Client: What is this target, and what are we starting from?

Consultant: The target is a thioredoxin-dependent peroxiredoxin from Gammaproteobacteria, possibly one domain of it; such enzymes break down peroxides. The binder is a 92-residue minibinder. Structures and binding changes alike come from computer models that predict interfaces and score them; nothing here is measured.

Client: These are the two sequences.
Target: MSTLKEEIDAYEVVKAQNVPAPTLAIMNDATTDLIATGIENKALKTGDKIPEFSLPNQNNVVSSITERLDASMLVITFYRGGWCPYCNFELNAFQKMIPEFEAAGAKLIAISPEVPDHSLSTQQKHDLSFDILYDKGNEISKEFGLVFTLPQEIRSIYDTFGIDVVDHNGDDTFELPLPATYVVNQAGEIVYDFVDPDYTKRSEPADVLAAVKANA
Starting binder: MRRRLLLIMIDFEPYDIPFAPALDDIEFEAERRDDGSVLITIDGQLYEVRSRGMLILRYDAETRRLTPMNEPPGASLRRLNGDGRFFRRRRR

The predicted pose of the binder on its target:
Amino acid sequence: MSTLKEEIDAYEVVKAQNVPAPTLAIMNDATTDLIATGIENKALKTGDKIPEFSLPNQNNVVSSITERLDASMLVITFYRGGWCPYCNFELNAFQKMIPEFEAAGAKLIAISPEVPDHSLSTQQKHDLSFDILYDKGNEISKEFGLVFTLPQEIRSIYDTFGIDVVDHNGDDTFELPLPATYVVNQAGEIVYDFVDPDYTKRSEPADVLAAVKANA
Amino acid sequence: MRRRLLLIMIDFEPYDIPFAPALDDIEFEAERRDDGSVLITIDGQLYEVRSRGMLILRYDAETRRLTPMNEPPGASLRRLNGDGRFFRRRRR
């Protein structure tokens, strides 16, 4: 079984071969600029309590985070959208390990600003067994300190890739969460965090599972 | 140790269909049709692929499953040799 890092590294080869060098330079500069802001320093971290909230899933069924935590420890993954290849690799990689997460006493949920129809499509194409919660307007992602705004030059590049963020999110803010994965115990305390302003970086599911086991 | 993964990136105009590190022994061919679709033959399976943007596909040799890894407009992936589920562009 390939690791998430191995799959992302393989995709980076294909990306470098196909995306024009001037375009890659603009994309890389935007990531460098975001890193330089230190935005991840505002994010919730290990030791923090998560806020209370309720969100609808991909079928518009509302649930509270408190009810989910009453039943189990949670792995919570914030992702950008089904248009993002790194998010697709990440969700697929987590799905392959769901039996191991459940055996260790954790359930996984994903949170995304995408409208439920797009999240359902993502769930179906990867046969995901976990809910994707609709974070309308990135309201919960903002409470986690994860939100940035896509620079104008990146919006233009996304148009050329066929990425319509407005259609996917149902608003024209161009706000996205940083990729982030949390392990949260039943008291609502974060016991593991991964937050990265570089959208190409993701936590390895095996590392997240190790954190679940260490806190079970 | 063999890698069991092939990544395919299809630029639908103009066609340059590269792939990332391939698993040994995986047959892969691609052909543009007159209607703008791409036929992919991979590991003895035939797929019709459409998109109005760059499409990234992941093939897993263990499950023999081809999956889109992004969501360009008009994307569809349709297995042509019998029993597979067809990937649908949209539910609406």
Where does the binder sit?

Consultant: Mostly against target helices. Binder strand residues Leu5, Leu7 and Met9 pack along a helix bearing the target's Glu7, Ala10, Tyr11, Val14 and Asn18. Arg58 pairs with Glu7 and lies on Phe89. Further along, binder residues 65 to 73 meet the target's Pro85, Asn88, Lys125, Asp127, His118, His168 and Gly162.

Client: The first step pairs Pro18Ser with Ile56Thr, both on strands. Pro18 packs on the target's Asn18, and Ile56 on Tyr11 and Pro85. Is the pair deleterious to binding of the target?

Consultant: No; it is predicted to be advantageous, a plain gain, so both mutations carry forward. Ser18 now hydrogen-bonds to Asn18, while Thr56 keeps Tyr11 but loses Pro85. A polar side chain facing a polar Asn may help, though the two mutations can't be separated.

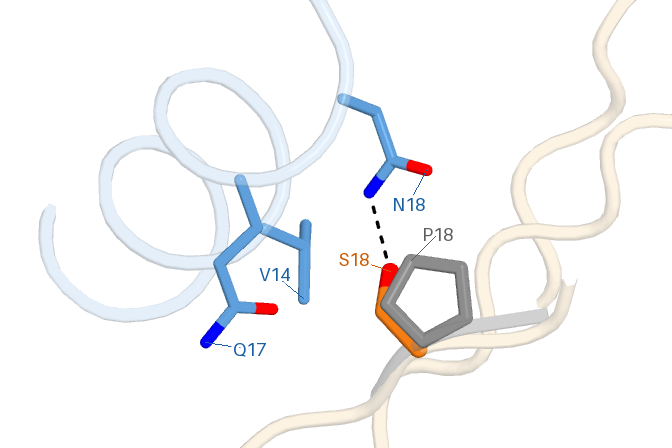
Close-up of Pro18Ser, with the old side chain in gray, the new one in orange and the target's Val14, Gln17 and Asn18 in blue. Dashes in these pictures mark polar contacts in a single prediction; a bond that most other predictions lack is treated as absent in the text.

Client: Next come Met1Phe and Asn70Arg. In the incumbent, Met1 only grazes the target's own Met1, and the loop residue Asn70 packs on Pro85. Would it be possible for you to tell me how binding shifts, if at all?

Consultant: It shifts sharply downward in the predictions, so the incumbent stays. The model finds no placement it trusts, leaving no new contacts to read. Arg70 is larger than Asn and charged, which may suit the spot beside Pro85 poorly, but Met1Phe changes too.

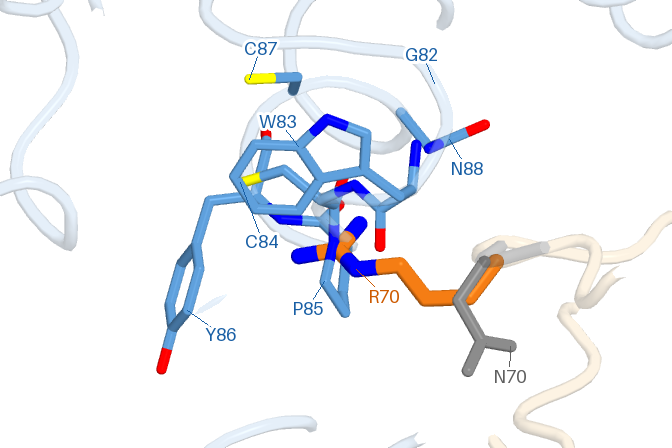
Close-up of Asn70Arg, laid onto the earlier design's pose, with the target's Gly82 to Asn88.

Client: Now Met1Ile with Pro68Arg. Pro68, at a strand, packs on the target's Lys125 and hydrogen-bonds to it through its backbone. If both were made, would binding to the target suffer?

Consultant: No, it is predicted to hold steady, and the incumbent stays. Ile1 makes no lasting contact. Arg68 keeps the backbone hydrogen bond but loses the packing. That retained bond may be why the change is tolerated, even with a positive side chain near a Lys.

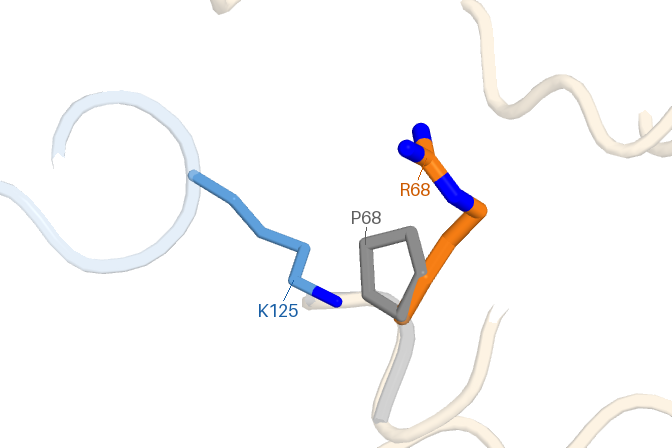
Close-up of Pro68Arg beside the target's Lys125.

Client: Then Arg58Lys and Pro73Asn. Strand residue Arg58 forms a salt bridge with the target's Glu7 and packs on Phe89, with Lys96 uncomfortably near; loop residue Pro73 packs on Gly162. How would binding shift if the binder took on both?

Consultant: It would probably not shift, by the model's estimate, so neither is adopted. Lys58 keeps the salt bridge and the Phe89 packing and adds a hydrogen bond to Asn92. Asn73 gains hydrogen bonds to Gly162. Keeping the positive charge opposite Glu7 likely explains why Lys serves about as well as Arg.

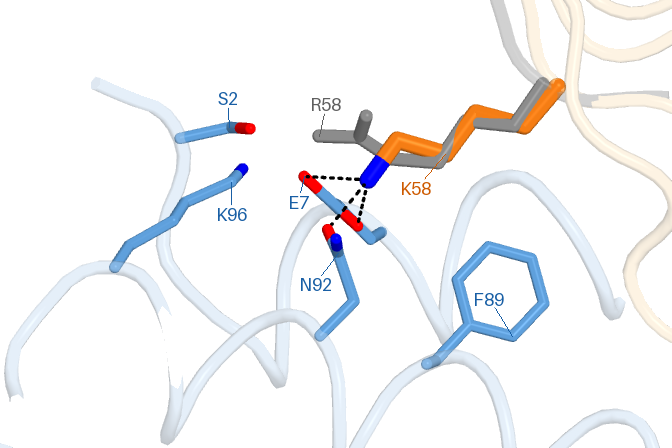
Close-up of Arg58Lys with the target's Ser2, Glu7, Phe89, Asn92 and Lys96.

Client: The next step is Ser18Phe with Pro73Leu. Ser18 hydrogen-bonds to the target's Asn18, and Pro73 still packs on Gly162. Will the target be bound less tightly?

Consultant: No, about equally tightly, as predicted; the incumbent is unchanged. Phe18 packs on Gln17 and Asn18 instead of hydrogen-bonding, and Leu73 gains a backbone-to-backbone hydrogen bond with Gly162. The broader aromatic surface may make up for the lost polar contact.

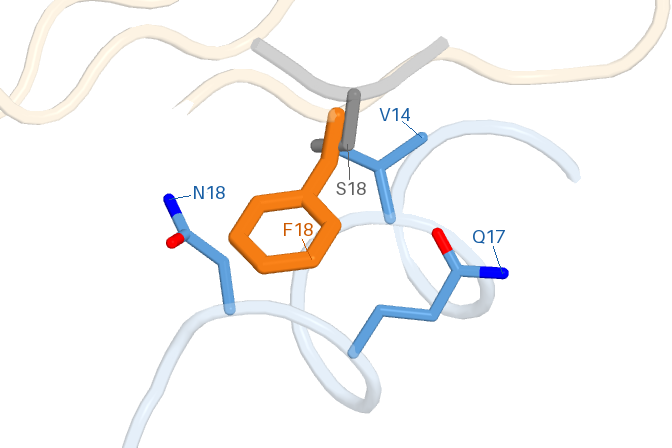
Close-up of Ser18Phe with the target's Val14, Gln17 and Asn18.

Client: What about Arg3Met and Met69Phe, both in loops? Arg3 has no steady partner. Met69 packs on the target's Asn88, Phe89 and His126, and its backbone hydrogen-bonds to Asn88. Does the pair strengthen or weaken the complex?

Consultant: It weakens it severely, the model predicts, and the incumbent stands. No trustworthy pose emerges. Phe is bulkier and stiffer than Met, so it may not fit among those three residues, though Arg3Met could share the blame.

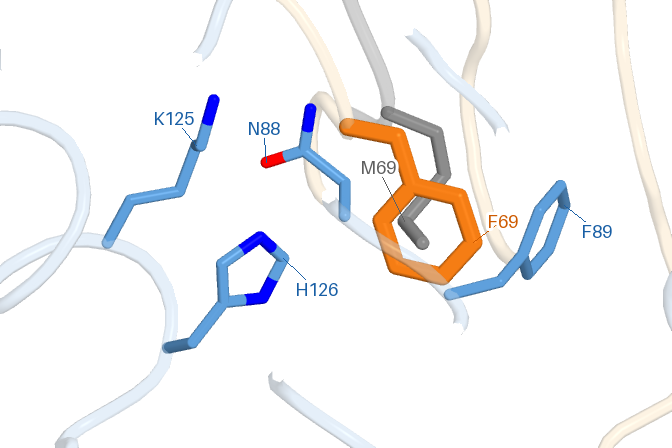
Close-up of Met69Phe with the target's Asn88, Phe89, Lys125 and His126.

Client: Next, Met9Asp with Pro68Trp. Strand residue Met9 packs on the target's Tyr11, Val14 and Asn18; Pro68 has its Lys125 contacts. Is this pair deleterious?

Consultant: Yes, strongly deleterious by prediction, and it is dropped. The binding arrangement is no longer modelled with confidence. Asp9 would put a negative charge where a greasy side chain met Tyr11 and Val14, a plausible cause, but the bulky Trp68 is not ruled out.

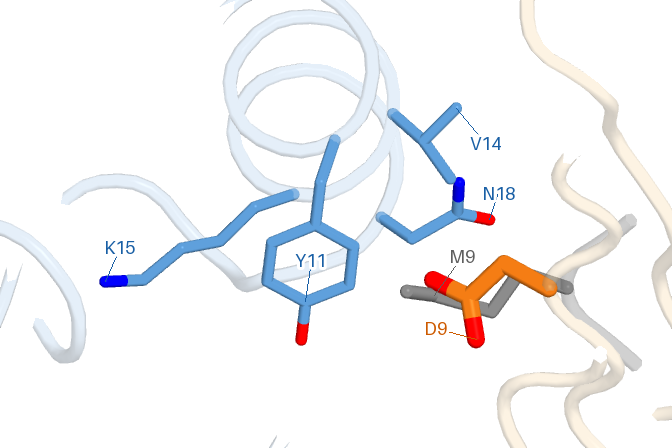
Close-up of Met9Asp with the target's Tyr11, Val14, Lys15 and Asn18.

Client: Now two loop mutations, Tyr15Leu and Glu71Asp. Tyr15 has no steady contact. Glu71 packs on the target's Gly82, Trp83 and His168, with the like-charged Glu114 nearby. How does predicted binding shift, if at all?

Consultant: It doesn't shift appreciably, so the incumbent remains. Leu15 is as idle as Tyr15 was. Asp71, shorter but still acidic, makes only slight contact with Gly82, Trp83, His118 and His168. The contacts alone don't explain why so little is lost.

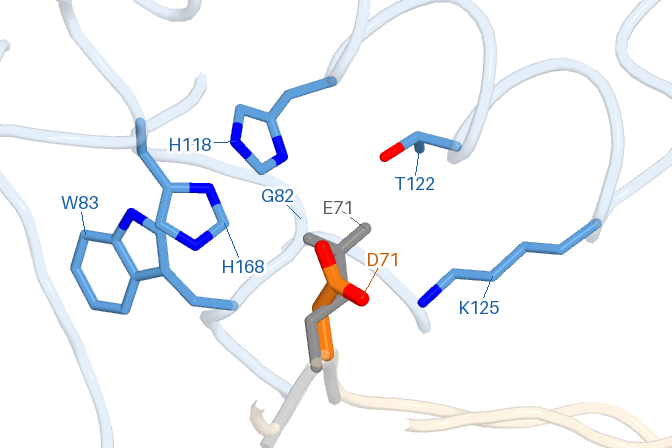
Close-up of Glu71Asp with the target's Gly82, Trp83, His118, Thr122, Lys125 and His168.

Client: Then Asn70Tyr and Pro72Tyr, also in that loop. Asn70 packs on the target's Pro85, while Pro72 lightly brushes Phe161 and Gly162. Would binding suffer?

Consultant: Yes, it is predicted to suffer badly, and neither mutation is kept. The model loses its grip on how the partners fit together. Two large aromatic rings so close together may crowd the loop, but which one matters more is unresolved.

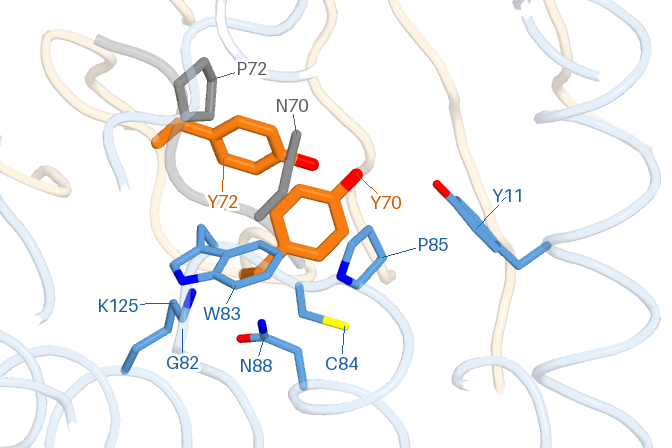
Close-up of Asn70Tyr and Pro72Tyr, laid onto the earlier design's pose, with the target's Tyr11, Gly82, Trp83, Cys84, Pro85, Asn88 and Lys125.

Client: Suppose the binder takes on Ser18Asn and Asn70Thr. Ser18 has its hydrogen bond to the target's Asn18, and Asn70 its packing on Pro85. How would binding shift?

Consultant: It would probably not shift, on the model's reckoning; the incumbent holds. Asn18 of the binder packs on the target's Gln17 and Asn18. Thr70 keeps Pro85 and adds a backbone hydrogen bond to Lys125. Thr is compact, like Asn, which may be why position 70 accepts it.

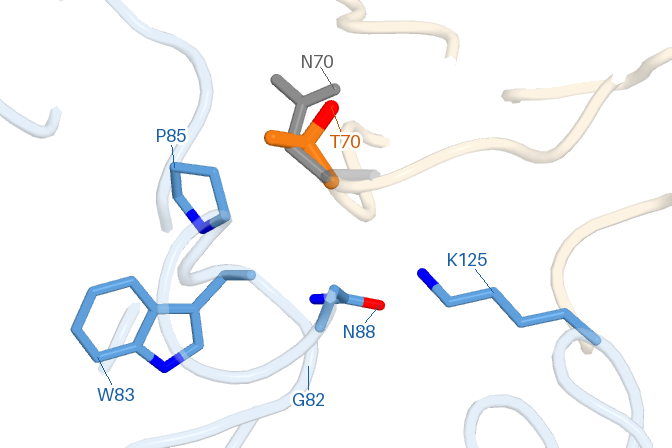
Close-up of Asn70Thr with the target's Gly82, Trp83, Pro85, Asn88 and Lys125.

Client: Next is Ala20His, on a strand, with Glu71Asp again. Ala20 packs on the target's Val13, and Glu71 has its usual Gly82, Trp83 and His168 contacts. Will the target be bound less tightly?

Consultant: No, roughly as tightly, the predictions say, so nothing is carried forward. His20 reaches Ala10, Val13 and Val14. Asp71 now hydrogen-bonds to His118 and, through its backbone, to Gly82. The added contacts bring no predicted gain, and the interface doesn't show why.

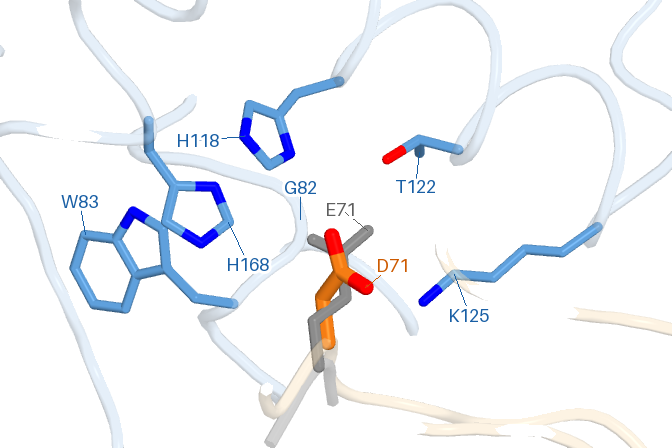
Close-up of Glu71Asp, here made with Ala20His, showing the target's Gly82, Trp83, His118, Thr122, Lys125 and His168.

Client: Now Met69Leu with Glu71Ser. Met69 rests on the target's Asn88, Phe89 and His126, and Glu71 on Gly82, Trp83 and His168. Does this strengthen or weaken the complex?

Consultant: It weakens it greatly, according to the model, so the incumbent stays. No reliable pose remains. Leu is shorter than Met and may fill the space less well, while Ser71 gives up the acidic charge. Either could contribute.

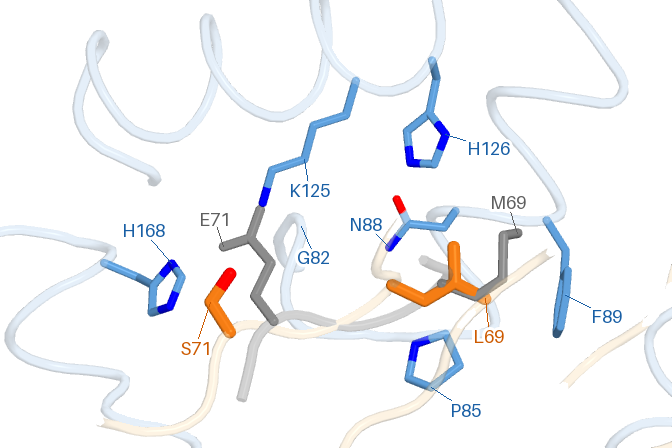
Close-up of Met69Leu and Glu71Ser with the target's Gly82, Pro85, Asn88, Phe89, Lys125, His126 and His168.

Client: The following step has Met54Leu and Asn70Gln, both in loops. Met54 packs on the target's Asn18, and Asn70 on Pro85. Is the pair deleterious?

Consultant: Yes, markedly so in the predictions, and it is set aside. Leu54 only skims Asn18 and Phe161, whereas Gln70 still packs on Pro85. Shorter Leu may reach less well than Met, but the surviving contacts don't fully account for so large a drop.

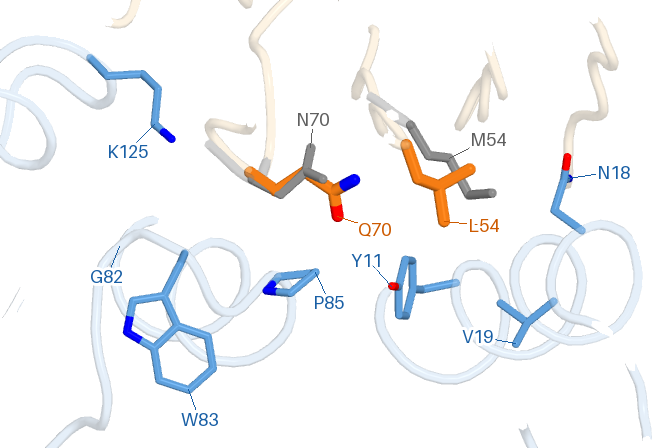
Close-up of Met54Leu and Asn70Gln with the target's Tyr11, Asn18, Val19, Gly82, Trp83, Pro85 and Lys125.

Client: What of Met69Leu with Glu71Gln? The old residues have the same contacts as before: Asn88, Phe89 and His126 for Met69; Gly82, Trp83 and His168 for Glu71. Can you tell me how binding shifts?

Consultant: It shifts far downward, as modelled, and the incumbent is retained. Again no dependable pose appears. Gln nearly matches Glu in size but lacks its charge, so lost charge at 71 or the poorer fit of Leu69 could be responsible.

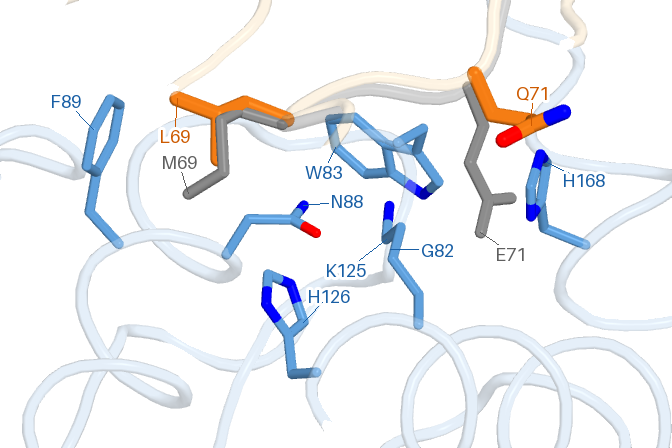
Close-up of Met69Leu and Glu71Gln, laid onto the earlier design's pose, with the target's Gly82, Trp83, Asn88, Phe89, Lys125, His126 and His168.

Client: Next, Leu7Val and Pro73Lys. Strand residue Leu7 packs on the target's Ala10, Tyr11 and Phe89; Pro73 packs on Gly162. If both were made, would binding suffer?

Consultant: No, it is predicted to improve plainly, so both join Pro18Ser and Ile56Thr in a new incumbent. Val7 keeps all three contacts. Lys73 packs on Gly162 and Asp164 and gains a backbone-to-backbone hydrogen bond with Gly162. Positive charge near Asp164 may help, but the pair's effects aren't separated.

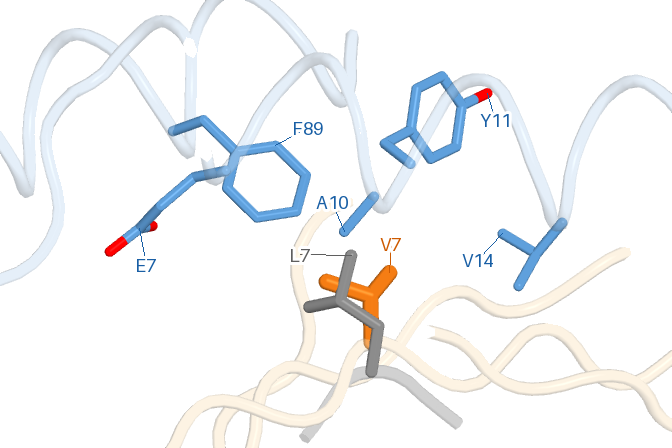
Close-up of Leu7Val with the target's Glu7, Ala10, Tyr11, Val14 and Phe89.

Client: On that new incumbent, Thr56Met and Met69Phe. Thr56 packs on the target's Tyr11 and Phe89, and Met69 on Asn88, Phe89 and His126. How would binding shift?

Consultant: It would likely weaken drastically, by prediction, so the incumbent is kept. The model offers no credible pose. Both replacements are bulky and both positions adjoin Phe89, so crowding is a reasonable guess, with neither singled out.

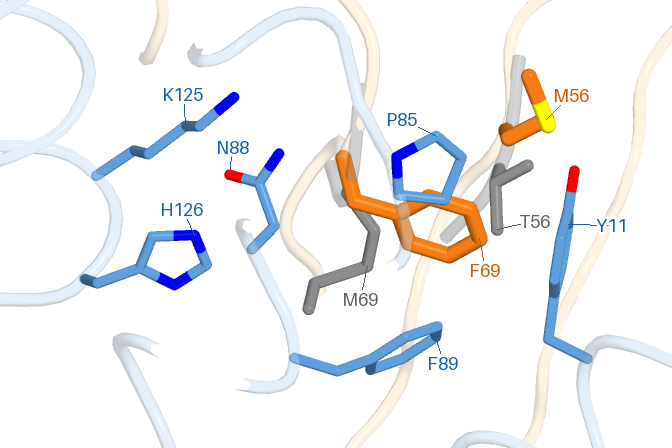
Close-up of Thr56Met and Met69Phe with the target's Tyr11, Pro85, Asn88, Phe89, Lys125 and His126.

Client: And Phe19Ile with Pro68Ala, both on strands? Phe19 just grazes the target's Val14 and Gln17; Pro68 packs on Lys125 and holds it with a backbone hydrogen bond. Will the target be bound less tightly?

Consultant: No, about as tightly as before, the model suggests, and the incumbent stands. Ile19 grazes the same residues. Ala68 loses the packing but keeps the backbone hydrogen bond, which likely matters more here than the side chain.

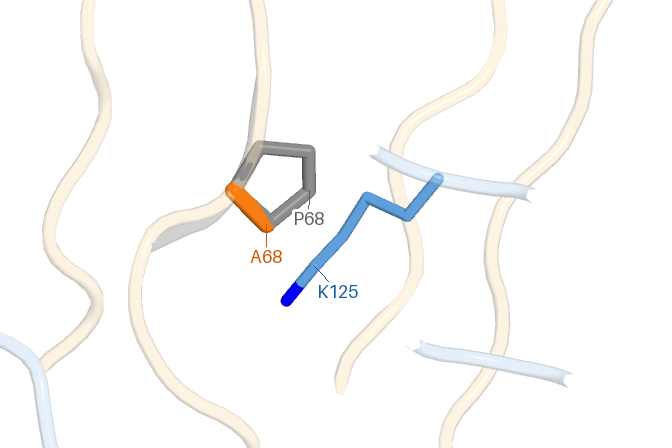
Close-up of Pro68Ala beside the target's Lys125.

Client: So which design is the overall best?

Consultant: The one carrying Pro18Ser, Ile56Thr, Leu7Val and Pro73Lys, predicted to bind far better than the start.
Final binder: MRRRLLVIMIDFEPYDISFAPALDDIEFEAERRDDGSVLITIDGQLYEVRSRGMLTLRYDAETRRLTPMNEPKGASLRRLNGDGRFFRRRRR

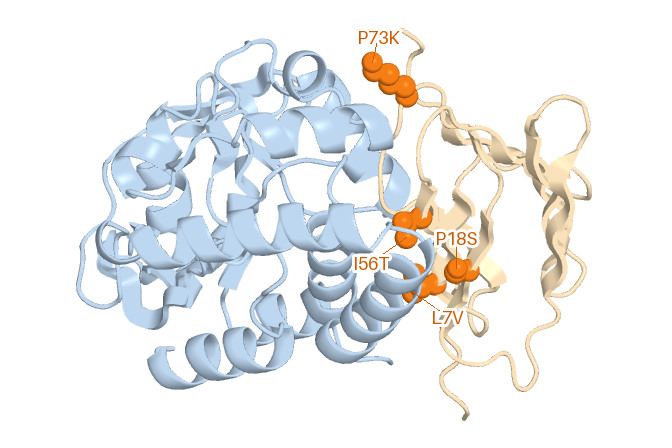
The whole final complex, target pale blue and binder pale orange, with the side chains that differ from the start as orange spheres.

Client: What does this target want from a binder?

Consultant: Along its first helix, the predictions favor greasy side chains at binder positions 5, 7 and 9, with Val7 suiting Ala10, Tyr11 and Phe89. Avoid acid at 9, though that warning comes from a paired change. Position 18 is forgiving: Ser, Asn and Phe all score similarly. At 56, Thr belongs to the improved design, while Met appears only in a failed pair.

Position 58 wants positive charge for Glu7; Arg and Lys both serve. Arg65, never varied, pairs with Asp127. At 68 the backbone bond to Lys125 counts most: Pro, Arg and Ala are all tolerated, and Trp is doubtful.

Keep Met69. Every pair replacing it with Phe or Leu fails, though none tests it alone. At 70, compact Asn or Thr looks safest, since Arg, Tyr and Gln occur only in failed pairs. At 71, keep an acid near His118 and His168: Asp is tolerated, whereas Ser and Gln were tried only alongside Met69Leu. At 73, Lys near Asp164 is favored, while Asn and Leu look neutral. All of this is what the models expect; whether any of these designs truly binds remains unknown.